# A nanobody against the helix and N-terminal strand of dynein light chain

The nanobody covered two neighboring features of a eukaryotic dynein light chain: a helix rich in acidic side chains, and an N-terminal strand offering hydrophobic residues and backbone hydrogen bonds. All structures and outcomes here were computed, and none was measured in an assay.

Target sequence: MSKPVEHKVVIKSVDMADEMQTDCIDVITSAVEKFSVEKDMAASIKREFDKKYQPTWHCIVGKRFGSYVTHETRHFIYMYIDEYAVLLFKSG

Starting nanobody: QVQLQESGGGLVQPGGSLRLSCAASGSNLNIVGFGWYRQPPGKQREWVATISSSGSTRYADSVKGRFAISRDNAKNTVYLQMNDLKPEDTAVYYCNALANRELSWGQGTQVTVSS

Computed backbone of the complex, before any changes:
Amino acid sequence: MSKPVEHKVVIKSVDMADEMQTDCIDVITSAVEKFSVEKDMAASIKREFDKKYQPTWHCIVGKRFGSYVTHETRHFIYMYIDEYAVLLFKSG
Amino acid sequence: QVQLQESGGGLVQPGGSLRLSCAASGSNLNIVGFGWYRQPPGKQREWVATISSSGSTRYADSVKGRFAISRDNAKNTVYLQMNDLKPEDTAVYYCNALANRELSWGQGTQVTVSS
Repeated sequence: MSKPVEHKVVIKSVDMADEMQTDCIDVITSAVEKFSVEKDMAASIKREFDKKYQPTWHCIVGKRFGSYVTHETRHFIYMYIDEYAVLLFKSG
Repeated sequence: QVQLQESGGGLVQPGGSLRLSCAASGSNLNIVGFGWYRQPPGKQREWVATISSSGSTRYADSVKGRFAISRDNAKNTVYLQMNDLKPEDTAVYYCNALANRELSWGQGTQVTVSS
């Protein structure tokens, strides 16, 4: 299924270095372009970050959810991409 | 809001070079990073290159060694130097910028590599 050419991205909350933020945008954009199921997007994102930045990352992708988590300093982003909210953080 | 305008696209022969530019405008610009993406005819858009505020660069494997991304912070402009162009590089090229916690996209510029 074809995805929109332009993804709308808004970062709602972030504690993360600039280089890692740009990597988040690229990885998350690729995941939503590749997959249509939120679970598959989250798995792809988490696996990429575990590989690049060492375990243990956690990722939630959905359209409507509440969350309250504890994260490693400088390893947290909560953002929207199109209709999806994406929570990505390192803890553990 | 950040506005982005690409330029520099066109028709080029295989083996040729082009330099794309993307100028960012708006108030209170603190650009975390710029990126280039491309959409080949009939295919999904794909990531090409990214440059962060510190100047750190990353490239897709398909363009590594041939393309170079750079930025001029004083002009809020990102560049993509494309060398040794191949027919497979034919696409609409889009820039984006992460600034003010939002991602902004340009309108795109057509690059066509054909003999």

Numbering runs sequentially along each chain, without an antibody scheme. At the start, CDR2 faced target helix residues D18 to D26, CDR1 touched D18 and Q21, and CDR3 paired with target strand residues V9 and I11. Each round changed the baseline, the best nanobody so far.

## CDR2 and the acidic helix

Round 1 introduced S53N and R58Y. S53 had hydrogen-bonded to target D18, and R58 had formed salt bridges with target D23 and D26. The model expected binding to fall sharply and found no reliable pose. Losing the bridges may have contributed, but the two changes could not be separated.

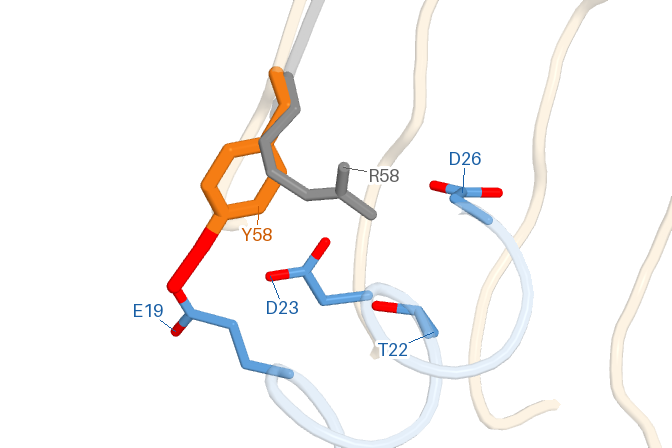
R58Y near target E19, T22, D23 and D26, with the old side chain gray, the new one orange and target residues blue. In every panel, a dashed line is a polar contact in that particular model; the text goes by what most predictions agree on, which may be fewer bonds.

Round 2 made S54Y and S56K, replacing serines that hydrogen-bonded to target E19. As modeled, the pair appeared to impair binding. K56 formed a salt bridge with E19, but Y54 only grazed target D18, and binder W47 lost its hydrogen bond to target D26. The added charge apparently did not repay those losses.

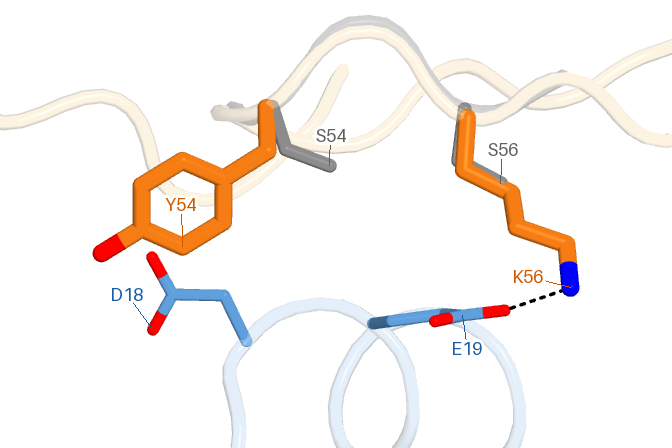
S56K and S54Y beside target D18 and E19.

Round 3 combined T50V and S53T. T50 had rested against target T22 and hydrogen-bonded to D26, while S53 bonded to target D18. All told, the variant was predicted to bind more weakly. T53 kept its bond and V50 still met T22, but both V50 and binder W47 lost hold of D26. In this pose, the hydroxyl at position 50 probably helped satisfy that carboxylate.

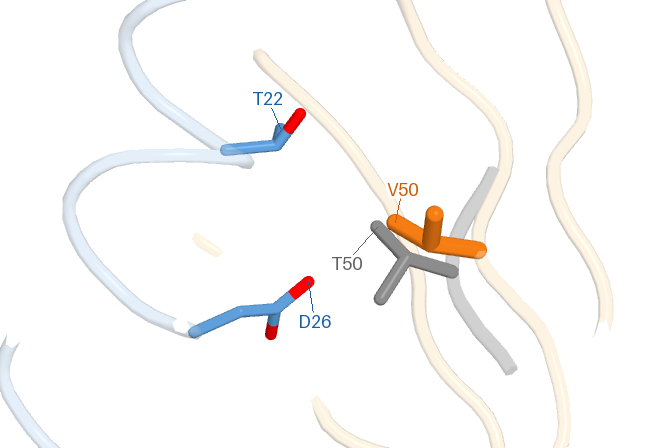
T50V with target T22 and D26.

## The loops across strand and helix

Round 4 brought S56T, L98Y and R101H. S56 had bonded to target E19, L98 and R101 had leaned on target I11, and R101 had also bonded to the target backbone at I11 and K12. With these engineered in, the target was expected to find the nanobody a far looser partner. No convincing complex emerged to show which change was responsible.

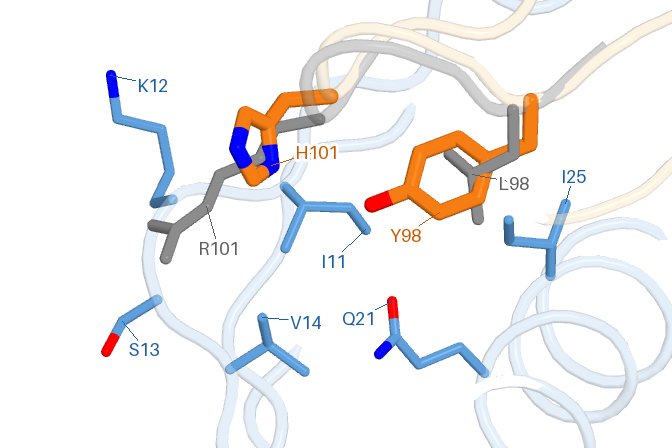
R101H and L98Y among target I11, K12, S13, V14, Q21 and I25.

Round 5 tried V32H and E102V. V32 had sat against target D18 and Q21, while E102 skimmed target V9 and V10. The model expected binding to drop steeply. The nanobody's placement became uncertain, so crowding by the larger histidine was only a guess.

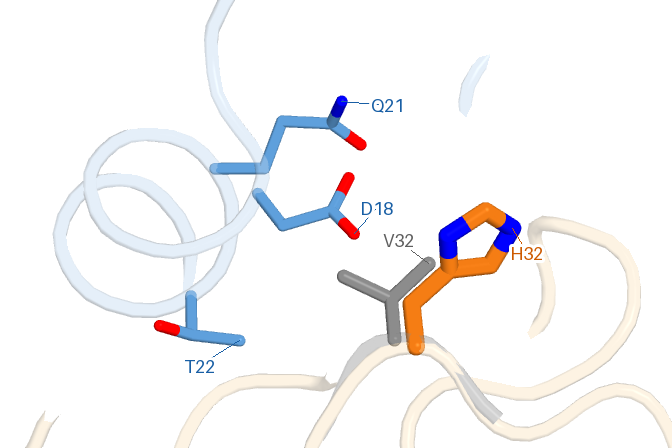
V32H next to target D18, Q21 and T22.

In round 6, S52F and S54G replaced serines that both contacted target E19, S54 through a hydrogen bond. Modeled binding appeared essentially unaffected, and the baseline stayed. F52 lay against target E19 and T22, and binder R58 gained a salt bridge to E19, but G54 made no lasting contact and binder W47 left target D26. Gains and losses seemed to cancel.

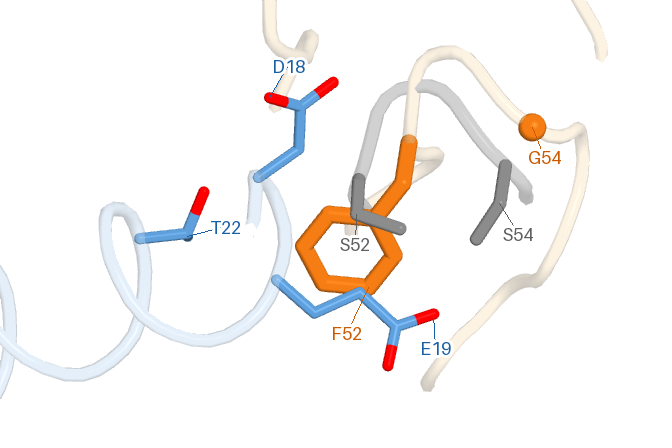
S52F and S54G with target D18, E19 and T22.

Round 7 introduced G33W, S52T, R58H and R101N. G33 had scarcely reached target T22, S52 had touched target E19, R58 had bridged to target D23 and D26, and R101 had held target I11 and K12. Overall, the variant was predicted to bind more strongly, and it became the baseline.

The pose shifted. W33 spread over target D18, T22 and I25 and hydrogen-bonded to Q21. T52 met target D18, H58 met target E19, and N101 kept the backbone pairing with I11. Binder S53 added a backbone bond to D18, although W47 lost its bond to D26. An indole, with its broad face and hydrogen-bond donor, plausibly filled space that glycine had left open, but it was not tested alone.

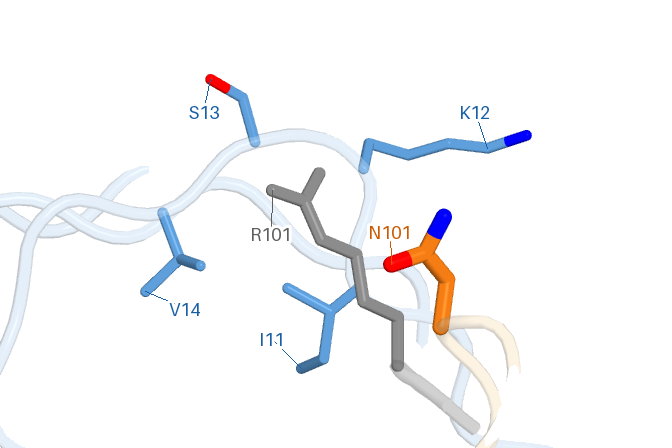
R101N alongside target I11, K12, S13 and V14.

Round 8 made I31V and T50I. I31 had no persistent target contact, and T50 by now only brushed target T22. The target was predicted to find this nanobody a tighter partner, and both changes were carried forward. V31 stayed out of contact, while I50 nestled against target D18 and E19. With position 50 no longer bonding to D26, a larger nonpolar side chain probably offered more than a hydroxyl.

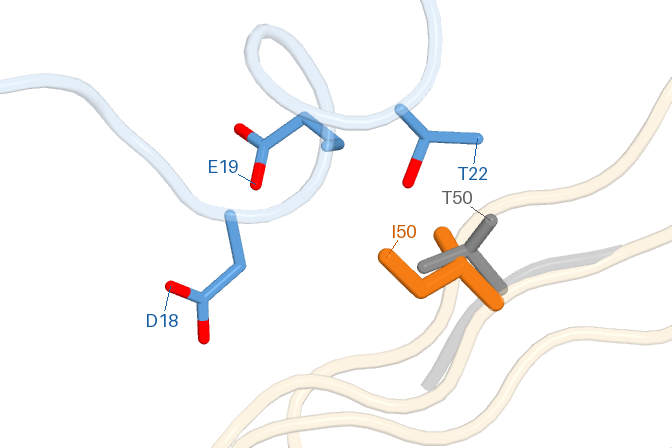
T50I facing target D18, E19 and T22.

Round 9 paired S53E with L103V. S53 had bonded to target D18 through both backbone and side chain, and L103 had lain against target V9 and paired with its backbone. The model expected binding to fall greatly and could not place the nanobody with confidence. Glutamate might have been repelled by D18, and valine might have covered V9 less well.

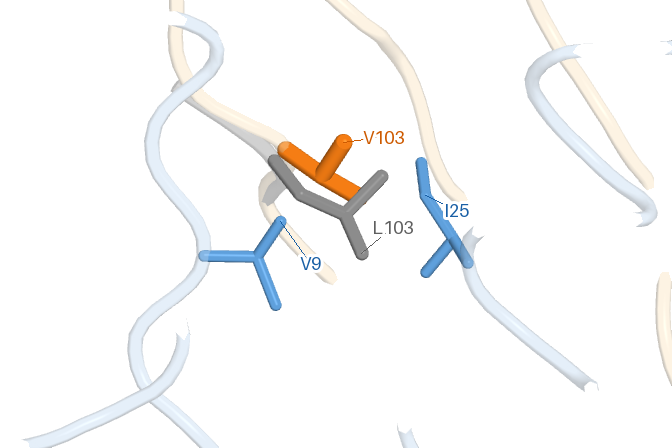
L103V near target V9 and I25, with the variant laid onto the earlier design's pose.

Round 10 applied I50V, T52I, H58V and N101V. The first three positions had covered target D18 and E19, and N101 had paired with target I11. In the model, the set appeared to impair binding severely. The nanobody moved, all three CDR2 residues lost steady contact, and V101 merely grazed target V9. Hydrogen bonds from binder W33 to target Q21 and from binder Y37 to target D26 also went, suggesting that the replaced residues together had helped set the pose.

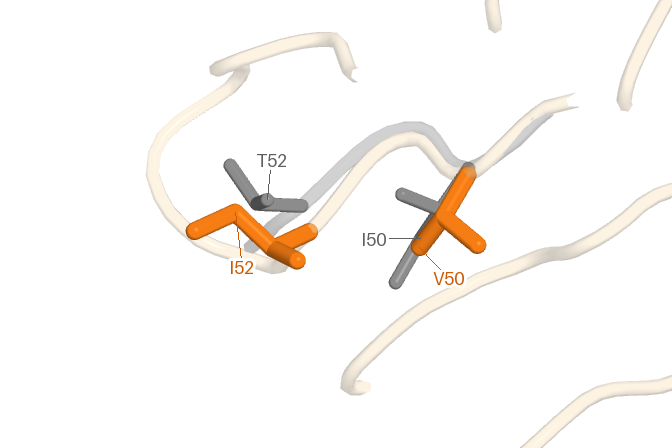
I50V and T52I, with the old binder laid onto the new pose and no target residue close enough to draw.

Round 11 combined S53L, N101L, E102G and L103Y. S53 had bonded to target D18, while the CDR3 trio ran along target I11, V10 and V9. All told, computed binding was much weaker, with no dependable pose. Leucine removed the hydroxyl facing D18, and glycine may have loosened the paired strand.

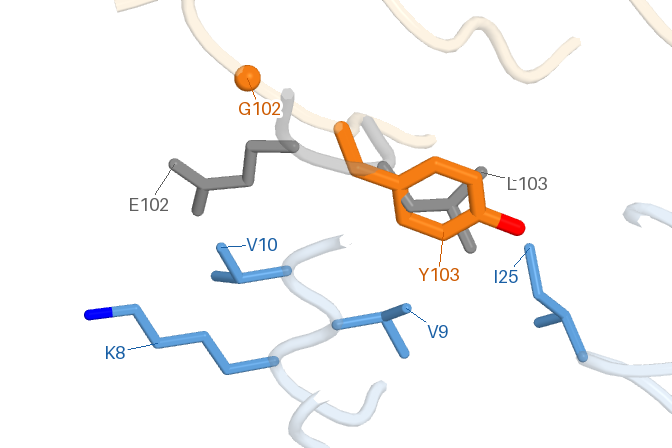
L103Y and E102G near target K8, V9, V10 and I25, superposed on the earlier design's pose.

## CDR1 and its neighbors at the interface

Round 12 introduced N30D, V32S and A99V. V32 had lightly touched target D18, and the other two had no steady contact. The target was expected to find the variant a tighter partner, and it became the baseline. S32 still only brushed D18, and D30 and V99 stayed clear of the target, so the contacts did not explain the gain.

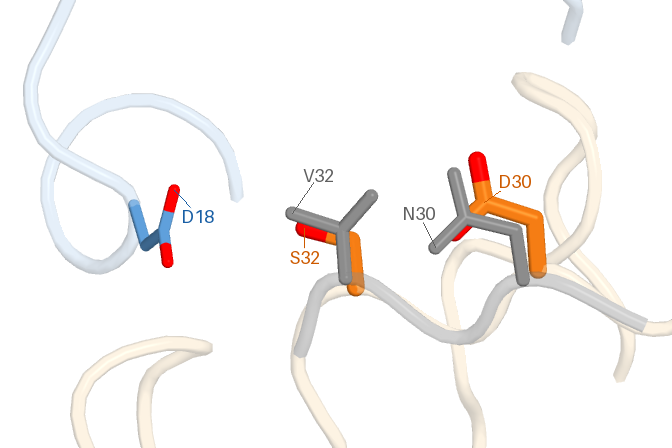
V32S and N30D with target D18.

Round 13 made S32L, W33Y, N101T and L103K. S32 had grazed target D18, W33 had spanned target D18, Q21, T22 and I25, and N101 and L103 had paired with the target strand. The model expected a large fall in binding and gave no trustworthy pose. Disturbing helix and strand contacts together may have left too little support.

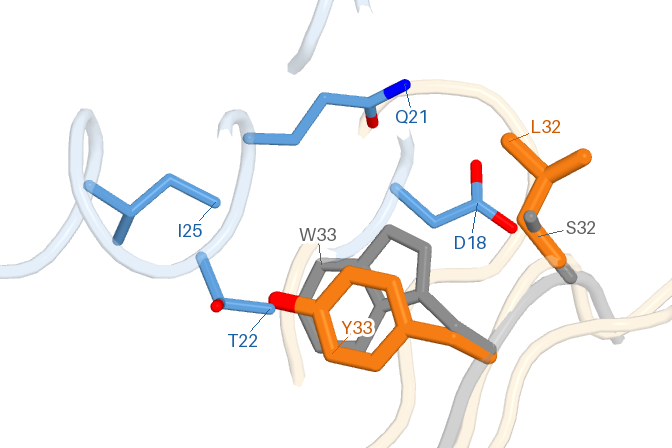
W33Y and S32L by target D18, Q21, T22 and I25, overlaid on the earlier design's pose.

Round 14 tried W33H and I50Q, replacing the indole on the target helix and the isoleucine against target D18 and E19. As modeled, this appeared to weaken binding greatly. Both new residues hydrogen-bonded to target T22, and Q50 also bonded to the D18 backbone. However, the tryptophan's contacts vanished, as did binder S53's backbone bond to D18. New polar bonds seemed a poor substitute for broad packing.

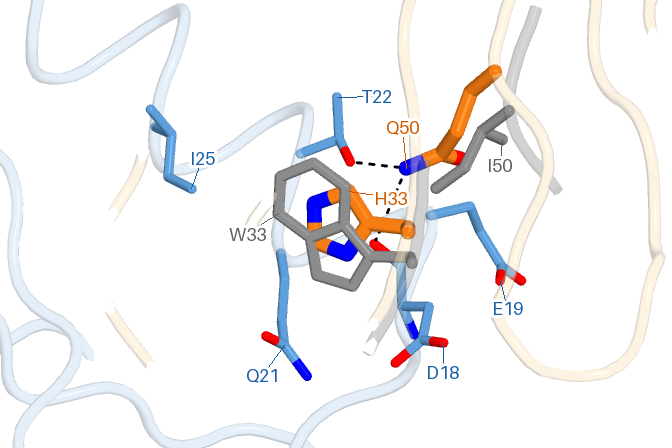
W33H and I50Q against target D18, E19, Q21, T22 and I25.

Round 15 brought W33Y, N101W and L103Y, at positions that had held the target's helix, I11 and V9, respectively. Altogether, the variant was predicted to bind far more weakly. No clear pose resulted, though bulky rings could plausibly have obstructed strand pairing.

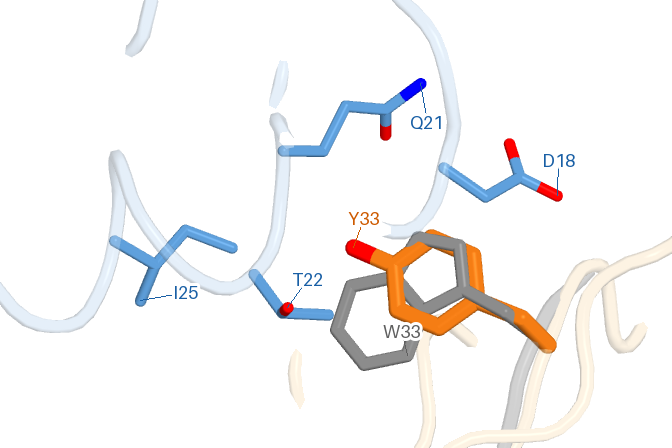
W33Y near target D18, Q21, T22 and I25, placed on the earlier design's pose.

## The strand edge and the helix face

Round 16 made the conservative changes N101Q and L103I, where the binder's backbone had paired with target I11 and V9. The target was expected to find this a much looser partner. Yet both pairings survived, Q101 added a bond to the I11 backbone, I103 reached target I25, and binder E102 met target K8. These contacts did not account for the loss.

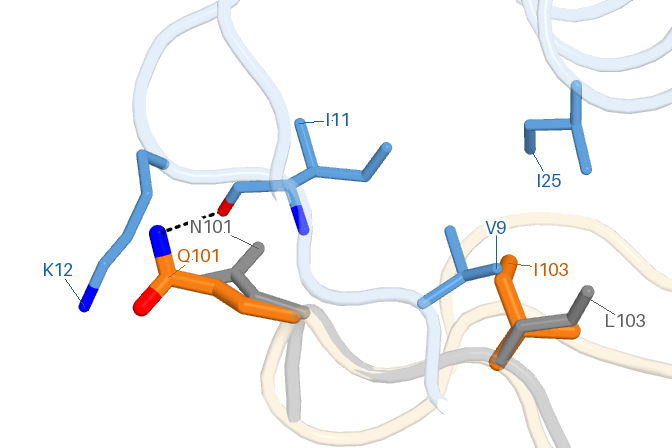
N101Q and L103I with target V9, I11, K12 and I25.

Round 17 combined D30G, W33I, I50T and N101K. D30 had no steady contact, W33 and I50 had covered the target helix, and N101 had paired with target I11. The model expected binding to fall steeply, and the pose was unresolved. The smaller residues at 33 and 50 perhaps left the helix poorly covered.

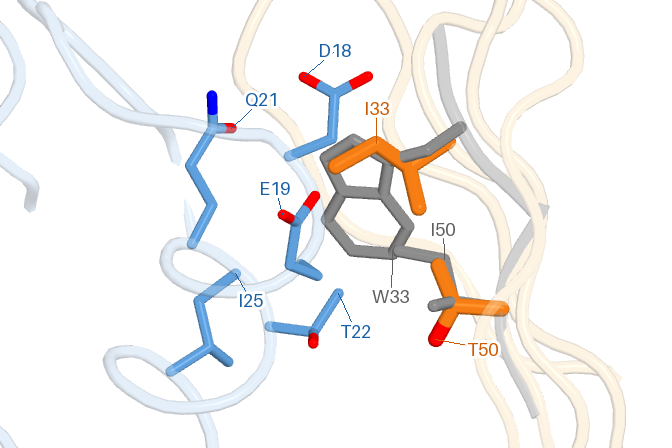
W33I and I50T near target D18, E19, Q21, T22 and I25, mapped onto the earlier design's pose.

Round 18 restored starting residues through W33G, I50T, T52S and H58R, replacing side chains that had lined the target helix from D18 to I25. The reversions appeared to impair modeled binding severely, leaving no credible pose. The group probably mattered to the shifted interface, though individual contributions remained unknown.

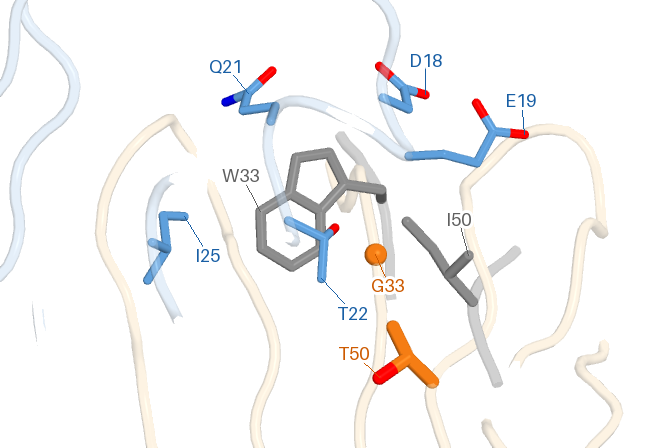
W33G and I50T with target D18, E19, Q21, T22 and I25.

Round 19 introduced W33Y, T52N, H58K and E102F. W33 had spanned the helix, while the others touched target D18, E19 and V10, respectively. All told, predicted binding was far weaker. N52, K58 and F102 kept those partners, but Y33 reached only D18, and binder S53 lost its bonds to that residue. Tyrosine apparently lacked the indole's reach, although the neighboring CDR2 changes may also have unsettled S53.

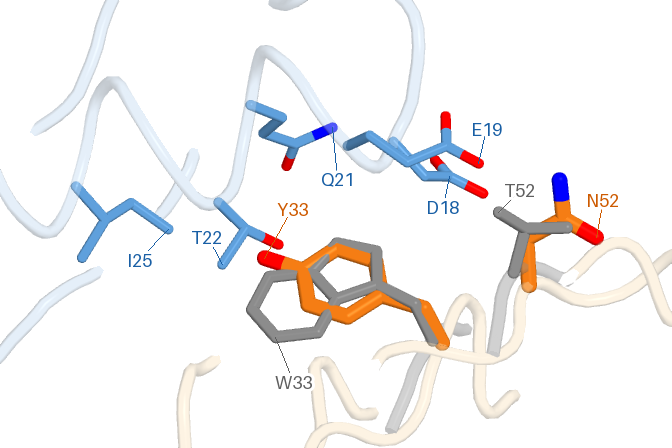
W33Y and T52N beside target D18, E19, Q21, T22 and I25.

## The whole interface

The best design came from round 12 and carried N30D, I31V, V32S, G33W, T50I, S52T, R58H, A99V and R101N. It was predicted to bind far better than the starting nanobody, with a confidently modeled interface.

Final nanobody: QVQLQESGGGLVQPGGSLRLSCAASGSNLDVSWFGWYRQPPGKQREWVAIITSSGSTHYADSVKGRFAISRDNAKNTVYLQMNDLKPEDTAVYYCNALVNNELSWGQGTQVTVSS

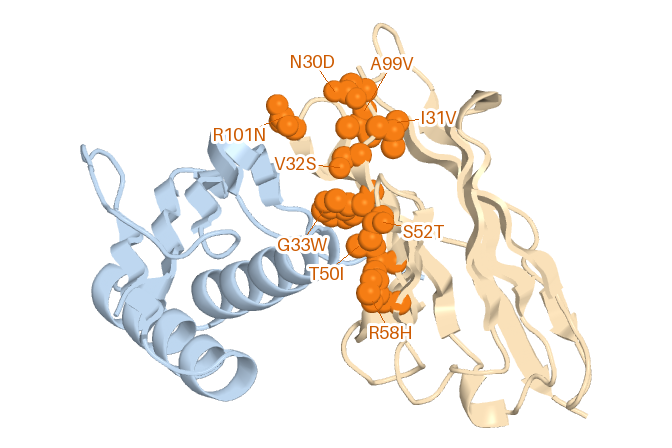
The final complex, with the target pale blue, the binder pale orange and side chains that differ from the start as orange spheres.

On the target helix, the predictions favored close packing and a few well-placed hydrogen bonds, and the best design had no salt bridge despite the acidic surface. They favored tryptophan at binder position 33, covering target D18, T22 and I25 and bonding to Q21. Alongside it, binder I50, T52 and H58 enclosed target D18 and E19, while binder S53 and Y37 hydrogen-bonded to target D18 and D26, respectively.

On the strand, they favored binder N101 and L103 pairing with the backbone of target I11 and V9, flanked by binder L98 and E102, with framework R45, V92, Y94 and W105 against the target's N-terminal tail. Once this pose was established, every variant replacing W33, S53, N101 or L103 fared much worse, though always with more than one change. The predictions thus argued against shrinking the tryptophan, giving up the serine that faced D18, or assuming that conservative changes along the paired strand would be harmless.